Biochemist: A single tryptophan stands out among the arginines and phenylalanines at this site on holo-[acyl-carrier-protein] synthase from Pseudomonadota.

The target sequence is MIIGLGSDICNIRRVEKAYERFGGRFLARCFGAEERRELDAIGGDKARFTASLAKRFAAKEAFVKALGTGFAHGISWAEIEVVHLPGGRPAFRVSGQAEAVLRKIIPASRLWLSLSDDYPLAQAVVIIESC

The starting binder, 94 residues long, is SKEKIEKVIDMFIIRLYIEPGMEELADQLKKELKKNKKPVIDYIAKKYKFSSEDAEEISKKKVEIAKEFIDYLISKLSEENREKAKKVRKKYLN

Structure prediction before any mutation:
């Protein structure tokens, strides 16, 4: 059963501006350790890097929309990680307070994530399914 | 402890940058944040004594401290920008 659905469209140019203003703190505030490792692995391809930042940002917004709580209850952005499975498929890794809130609402769930970008737009769609 | 308060403030300004048409406002708030340093955050945080080890309760109090500091920063803006910032603050932080 689908319990929640969320989507978000994010402008890559505005995410790049936030990164320019905050630098490493933007990464530390918004992205978890595994996400930062994946971002570091992109290397010097700025277009790919900023698109990845924006897609991940959109994914976290879409997740909290699907959850129906927003970033209330002390949920950290870094606790909602976007990671890539073998073959490149994006998936969520949810930890800490974000995981606790999710389990309180839906004791057992499956998370679905799809990402797209077409400069300057990035999009994420999230489905929360009950197990 | 002060790291959680700084995270909430940083995320508010980051989200402003990502909002359409908010770049100048976000730049102004970031400037006011730098100008109005840790001592103000520390002073406000001292008012919210932490008497519990409940992580959820402590986290909620830190969010309230961050909201109070954000409202202080908003009060330093021009009247027009204050109204814009209040609308976004309500949207994101209630």
């Amino acid at each position: 059963m689908i319990i929640g659905l969320g989507s978000d469209i994010c402008n890559i140019r505005r995410v790049e501006k936030a990164y320019e203003r905050f630098g490493g703190r933007f990464l530390a505030r918004c992205f978890g350790a595994e996400e930062r490792r994946e971002l570091d692995a992109i290397g010097g391809d700025k277009a790919r890097f900023t698109a990845s930042l924006a897609k991940r940002f959109a994914a976290k917004e879409a997740f909290v929309k699907a959850l129906g709580t927003g970033f209330a209850h002390g949920i950290s952005w870094a606790e909602i990680e976007v990671v890539h499975l073998p073959g490149g498929r994006p998936a969520f890794r949810v930890s800490g307070q974000a995981e606790a809130v999710l389990r309180k609402i839906i004791p057992a769930s499956r998370l679905w994530l799809s990402l797209s970008d077409d400069y300057p737009l990035a999009q994420a769609v999230v489905i929360i399914e009950s197990c | 402890s002060k790291e959680k308060i700084e995270k909430v403030i940083d995320m508010f300004i980051i989200r402003l940058y990502i909002e359409p048409g908010m770049e100048e406002l976000a730049d102004q708030l970031k400037k006011e944040l730098k100008k109005n340093k840790k001592p103000v955050i520390d002073y406000i945080a001292k008012k919210y004594k932490f008497s519990s080890e409940d992580a959820e309760e402590i986290s909620k109090k830190k969010v309230e401290i961050a909201k109070e500091f954000i409202d202080y920063l908003i009060s330093k803006l021009s009247e027009e920008n204050r109204e814009k910032a209040k609308k976004v603050r309500k949207k994101y932080l209630n």

How do they meet?

Structural biologist: Every structure and outcome here is a model's prediction, unverified by measurement. The binder's first helix lies across the target's F22, F26, R29 and W77, and its second runs past the target's K17 and R21. Each round mutates the working design, the best binder so far.

Biochemist: What is the expected outcome of I14Q+D27V?

Structural biologist: Probably much weaker binding, with no reliable placement of the binder. I14 nestles against the target's F22, F26, R29 and C30, while D27 pairs with the target's R21. Putting an amide on a greasy patch and removing a salt bridge could both be costly.

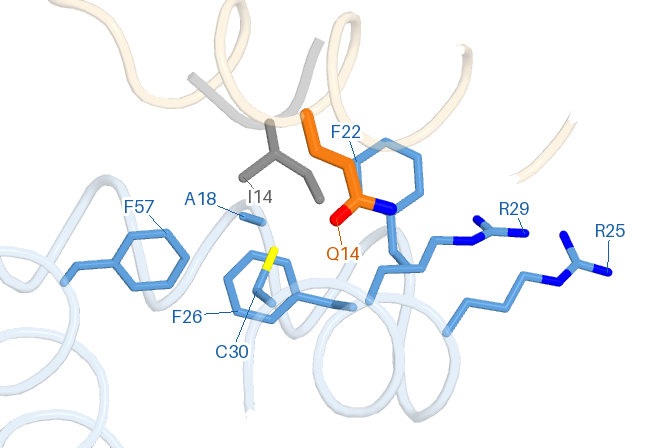
I14Q near the target's F22, F26, R29 and C30, with the old side chain gray, the new one orange and target residues blue. In every panel, a dashed line is a polar contact in that particular model; the description keeps to bonds found in a majority of the models.

Biochemist: Would E3D+K4Q lose grip on the target?

Structural biologist: No, the predicted grip stays about the same, so the working design stands. Either acid at position 3 only grazes the target's R29, and position 4 makes no lasting contact. The binder's K62 picks up the target's G74 without evident benefit.

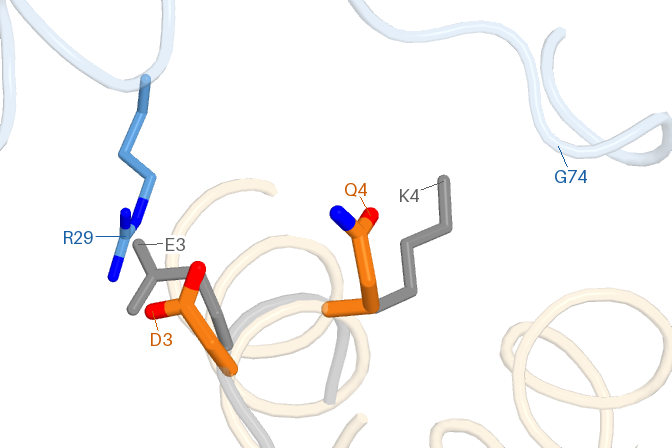
E3D+K4Q with the target's R29 and G74.

Biochemist: Would K7Q+M11W help or hurt?

Structural biologist: Hurt, the model says. Glutamine still leans on the target's R29, as K7 does. M11 touches the target's R29, C30 and W77, whereas tryptophan keeps W77 and trades the others for F71. The rigid ring may fit less well than a flexible methionine.

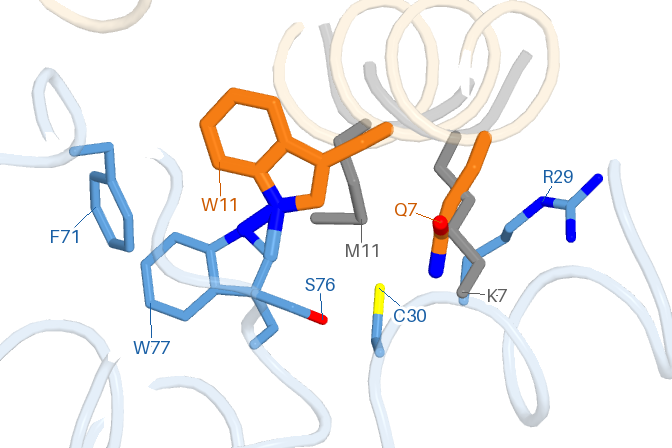
K7Q+M11W near the target's R29, C30, F71 and W77.

Biochemist: Is Y17Q+I18M likely to be harmful?

Structural biologist: Yes, likely harmful. Y17 spreads over the target's K17, A18, R21 and F22; glutamine retains only A18 and a hydrogen bond to R21. Methionine keeps I18's contacts with the target's V15 and F57 but loses the backbone hydrogen bond to R14. The binder's E23 also swaps its salt bridge from the target's K17 to R14.

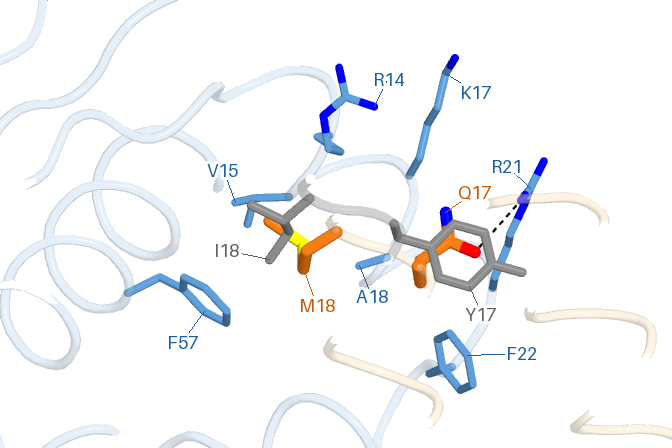
Y17Q+I18M among the target's R14, V15, K17, A18, R21, F22 and F57.

Biochemist: Is M11A+I18E bad news for binding?

Structural biologist: Yes, predicted binding suffers badly, and no dependable complex emerges. Alanine is probably too short to span the target's C30 and W77, and glutamate would bring a charge against its nonpolar V15 and F57.

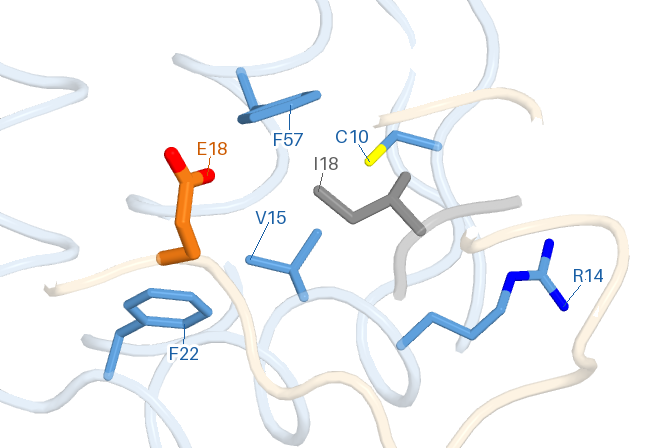
I18E, with the variant laid onto the earlier design's pose, near the target's R14, V15 and F57.

Biochemist: Is E6W+Y17P a gain-of-affinity change?

Structural biologist: No, computed affinity falls sharply and the binder's position becomes uncertain. E6 only brushes the target's R29, so has little contact to lose. Proline removes the ring lying against the target's F22 and may distort the binder's helix.

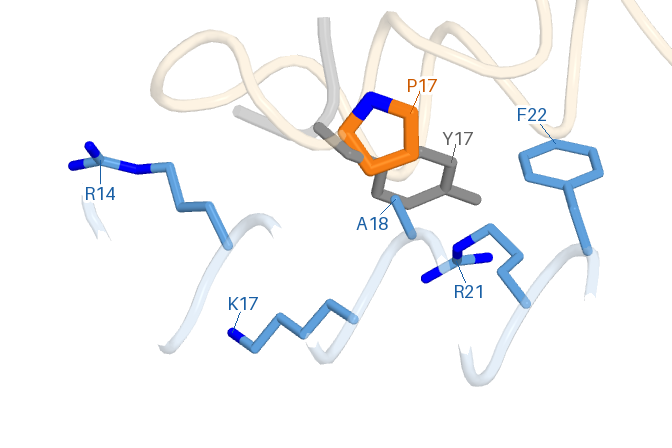
Y17P beside the target's K17, A18, R21 and F22.

Biochemist: What should we expect from D10E+Y17E?

Structural biologist: Probably greatly diminished binding, again without a trustworthy arrangement. D10 touches the target's F22 and bridges to R25 and R29, a geometry that a longer acid might upset. At 17, glutamate suits the target's nearby positive charges but offers no aromatic surface.

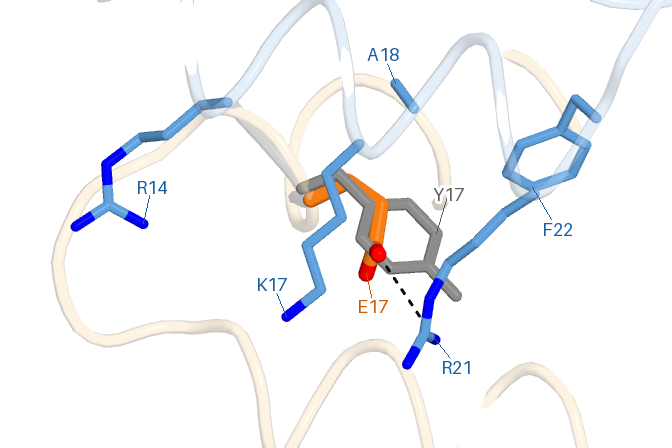
Y17E with the target's K17, R21 and F22.

Biochemist: Would M11L+Y17Q loosen the grip?

Structural biologist: Yes, greatly, in the prediction. Leucine holds the target's R29 but lets go of C30 and W77, and glutamine leaves R21 and F22. The binder's I18 gains the target's A18 and F26 but loses its backbone bond to R14.

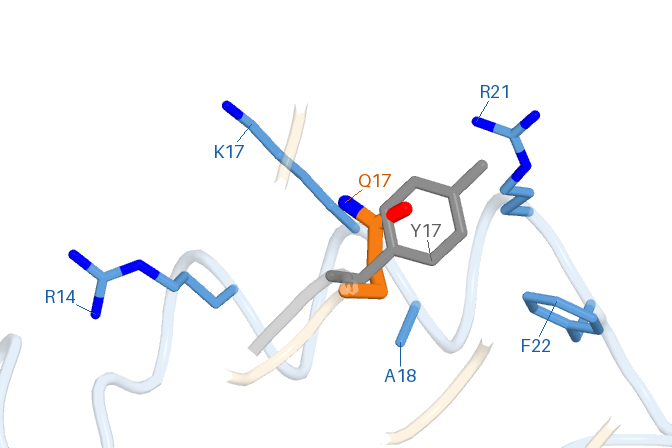
Y17Q next to the target's K17, A18, R21 and F22.

Biochemist: Does M11I+D27Q help or hurt?

Structural biologist: It is expected to hurt. Isoleucine keeps the target's R29 and W77 but misses C30, so hydrophobicity alone may not be enough. Neutral glutamine gives up the salt bridge and scarcely reaches the target's R21.

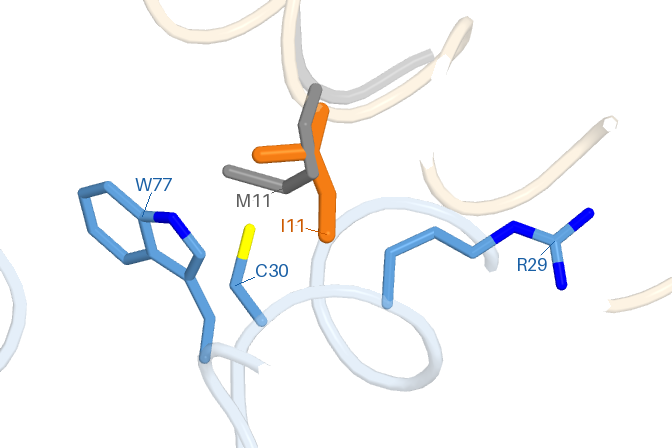
M11I near the target's R29, C30 and W77.

Biochemist: Is E6R+Y17R+D27Q likely to do harm?

Structural biologist: Yes, likely severe harm, with no convincing docking. The binder loses its tyrosine ring and two acids, and adds arginines near the target's K17, R21 and R29. Charge repulsion is a plausible contributor.

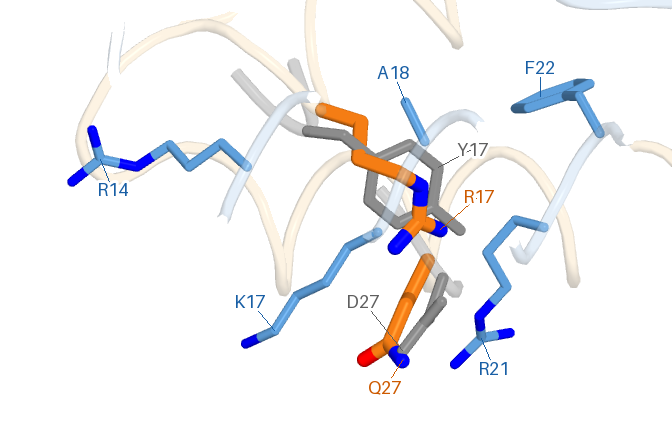
Y17R+D27Q by the target's K17, R21 and F22.

Biochemist: Does D10F+I14Q spell trouble?

Structural biologist: Yes, modelled binding drops steeply, and the pose is unresolved. Phenylalanine cannot form D10's salt bridges to the target's R25 and R29, while glutamine puts a polar group against its F22 and F26. Both mutations seem to offer the opposite of the local chemistry.

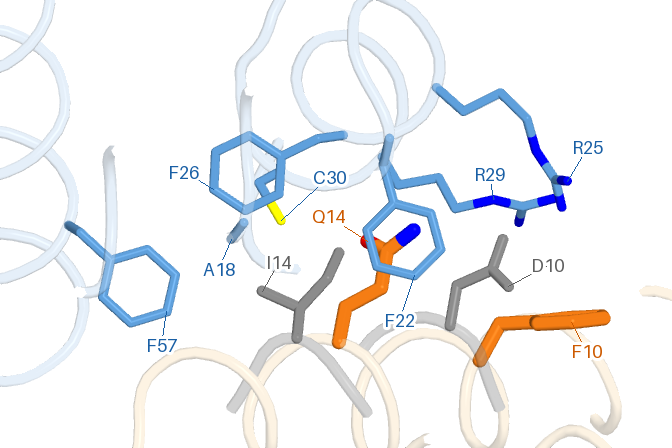
D10F+I14Q among the target's F22, R25, F26 and R29.

Biochemist: Does K4Q+K7E gain affinity?

Structural biologist: Yes, predicted affinity improves, and this becomes the working design. Position 4 stays clear of the target. E7 keeps K7's contact with the target's R29 and adds a hydrogen bond to S76, while the binder's E6 now forms a salt bridge with R29. Replacing a positive charge beside that arginine plausibly helps, though K7E is never tested alone.

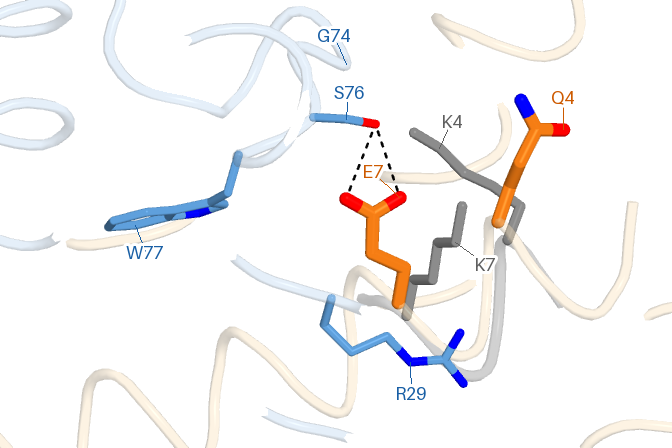
K4Q+K7E with the target's R29, S76 and W77.

Biochemist: What is the expected result of P20D+K30F?

Structural biologist: Probably diminished binding. Aspartate loses P20's contact with the target's R14. K30 touches the target's R21 and F22 and hydrogen-bonds to the R21 backbone; phenylalanine, which has no side-chain donor, keeps only F22. The binder's E23 also loses its salt bridge to R21.

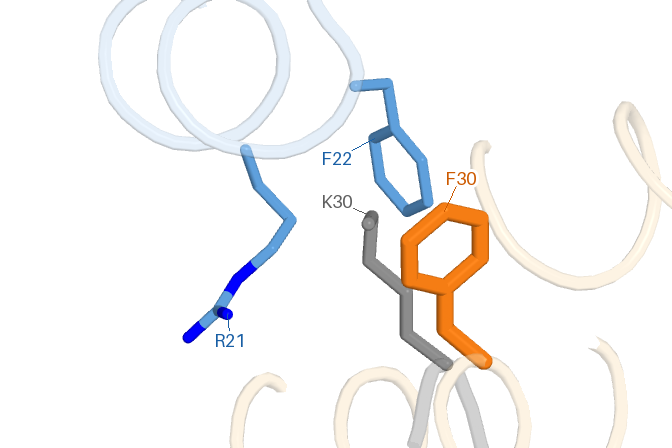
K30F beside the target's R21 and F22.

Biochemist: Would E19D+K62R lose grip?

Structural biologist: No, the predicted grip tightens, and both mutations are carried forward. The contacts don't explain why. Either acid at 19 merely skims the target's R14, and arginine drops K62's hydrogen bonds to the target's G74 and S76, although the binder's K60 now meets the target's H73.

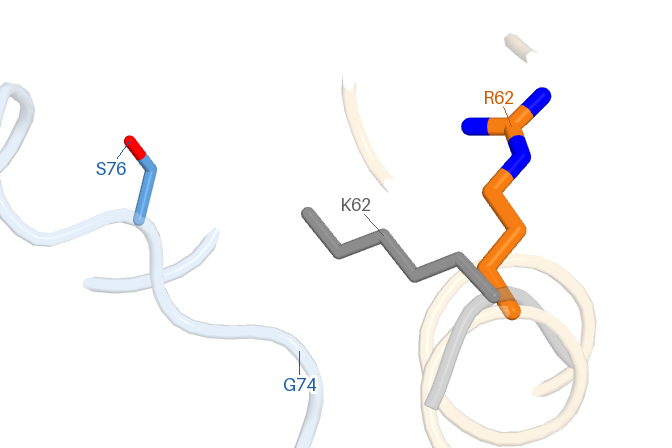
K62R with the target's G74 and S76.

Biochemist: Would M11L+E23P help or hurt?

Structural biologist: Hurt, and heavily, by prediction. This time leucine keeps the target's W77 but loses R29 and C30. Proline removes E23's salt bridges to the target's K17 and R21, and the binder's P20 slips off the target's R14.

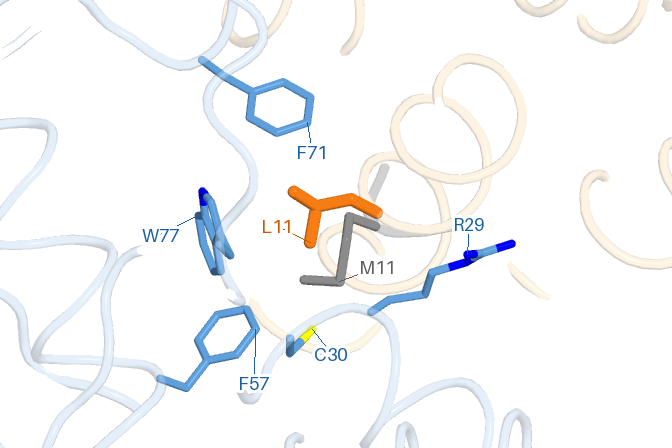
M11L near the target's R29, C30 and W77.

Biochemist: Is M11Q+Y17K likely to be detrimental?

Structural biologist: Yes, likely very detrimental. Glutamine hydrogen-bonds to the target's R29 backbone and S76 and keeps W77, but loses C30. Lysine leaves the target's R21 and F22, and the binder's E23 loses its bridge to R21. The new hydrogen bonds apparently cannot offset those losses.

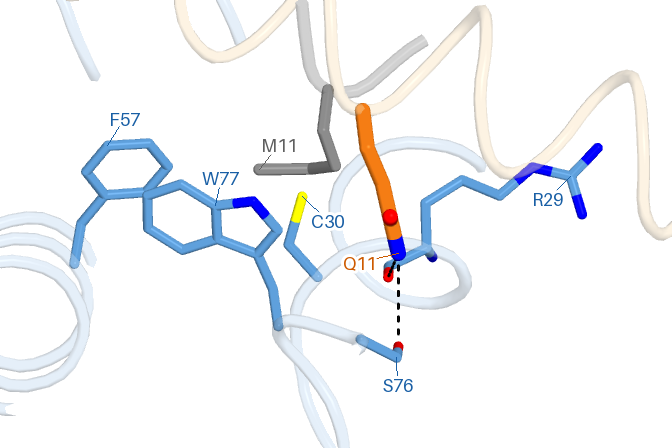
M11Q among the target's R29, C30, S76 and W77.

Biochemist: Is E3L+Q4K+G21D bad news?

Structural biologist: No, good news: computed binding rises, giving a new working design. E3, which by now has a salt bridge to the target's R29, becomes a leucine resting on the target's G74 and S76. The binder's E6 loses its bridge to R29 too. Neither the restored K4 nor D21 holds a steady target contact, so leucine's fit against the loop is a plausible but unisolated cause.

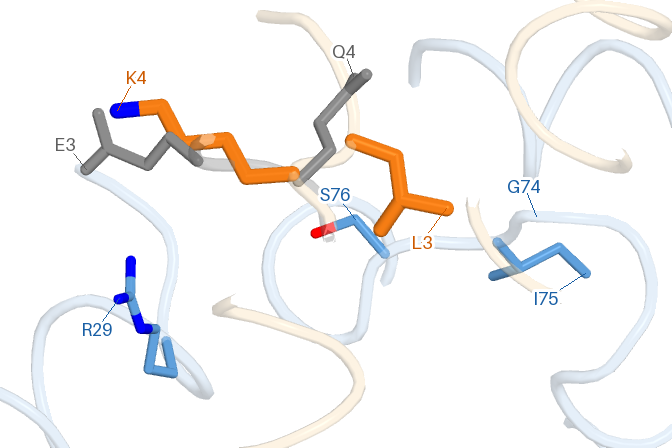
E3L+Q4K, with the old binder laid onto the new pose, near the target's R29, G74 and S76.

Biochemist: Is Y17G+E56T+V63F a gain in affinity?

Structural biologist: No, expected affinity is much reduced. Glycine gives up nearly all of the tyrosine's contact, and threonine loses E56's hold on the target's Q97 and its salt bridge to K104. F63 settles against the target's G74, which valine hardly reaches, but that seems small compensation.

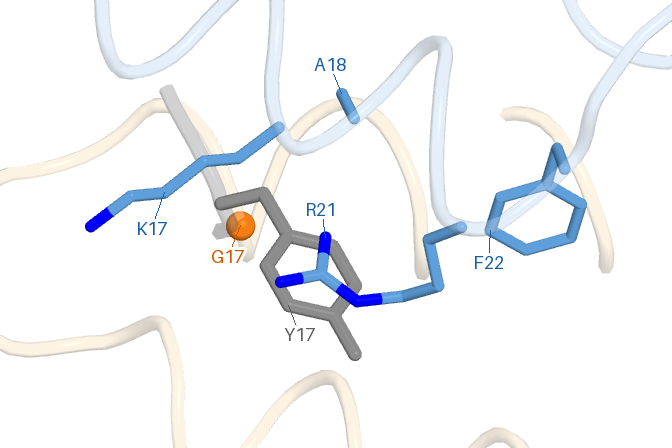
Y17G at the target's K17, A18, R21 and F22.

Biochemist: What outcome is expected for E7P+R15I+K90E?

Structural biologist: Probably far weaker binding, with no credible placement. R15 lies along the target's F57 and W77 and pairs with E61; isoleucine lacks both its reach and its charge. Proline cannot make E7's hydrogen bond to the target's S76 and may strain the helix. K90 has no stable target contact to lose.

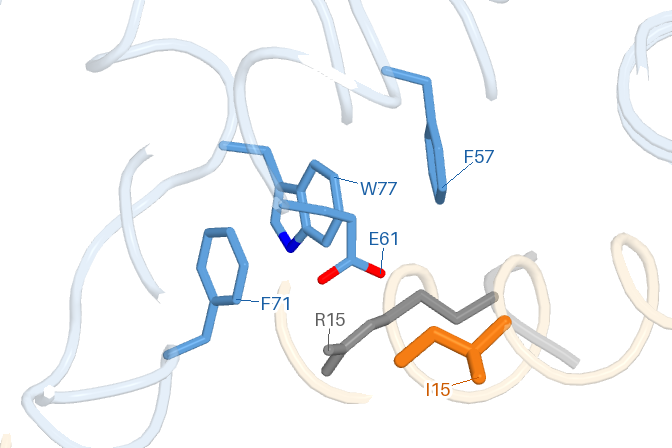
R15I, with the variant laid onto the earlier design's pose, near the target's F57, E61 and W77.

Biochemist: Which design comes out best?

Structural biologist: The one carrying E3L+K7E+E19D+G21D+K62R relative to the start. It is predicted to bind far better, with a confidently modelled interface.

Its sequence is SKLKIEEVIDMFIIRLYIDPDMEELADQLKKELKKNKKPVIDYIAKKYKFSSEDAEEISKKRVEIAKEFIDYLISKLSEENREKAKKVRKKYLN

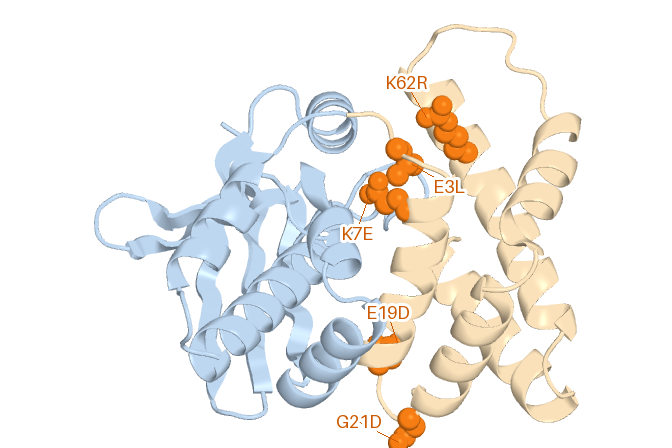
The whole final complex, with the target pale blue, the binder pale orange and side chains that differ from the start as orange spheres.

Biochemist: So what does this target want from a binder?

Structural biologist: The predictions favor a nonpolar core on the first helix: flexible M11 spanning the target's R29, C30 and W77, I14 on its F22 and F26, aromatic Y17 across its K17, A18, R21 and F22, and I18 against its V15 and F57.

Around that core they favor matched charges and hydrogen bonds. The binder's D10 meets the target's R25 and R29, its E23 and D27 meet R21, and its E56 meets K104. Its R15 pairs with the target's E61, and its K30 bonds to the R21 backbone. The improvements come at the edges, and include E7 and L3 by the target's S76.

Since mutations always come in groups, individual credit is an inference. Still, the predictions argue against replacing M11 or Y17, making positions 14 or 18 polar, stripping the acids that face the target's R21 and R25, or putting proline into the contacting helices.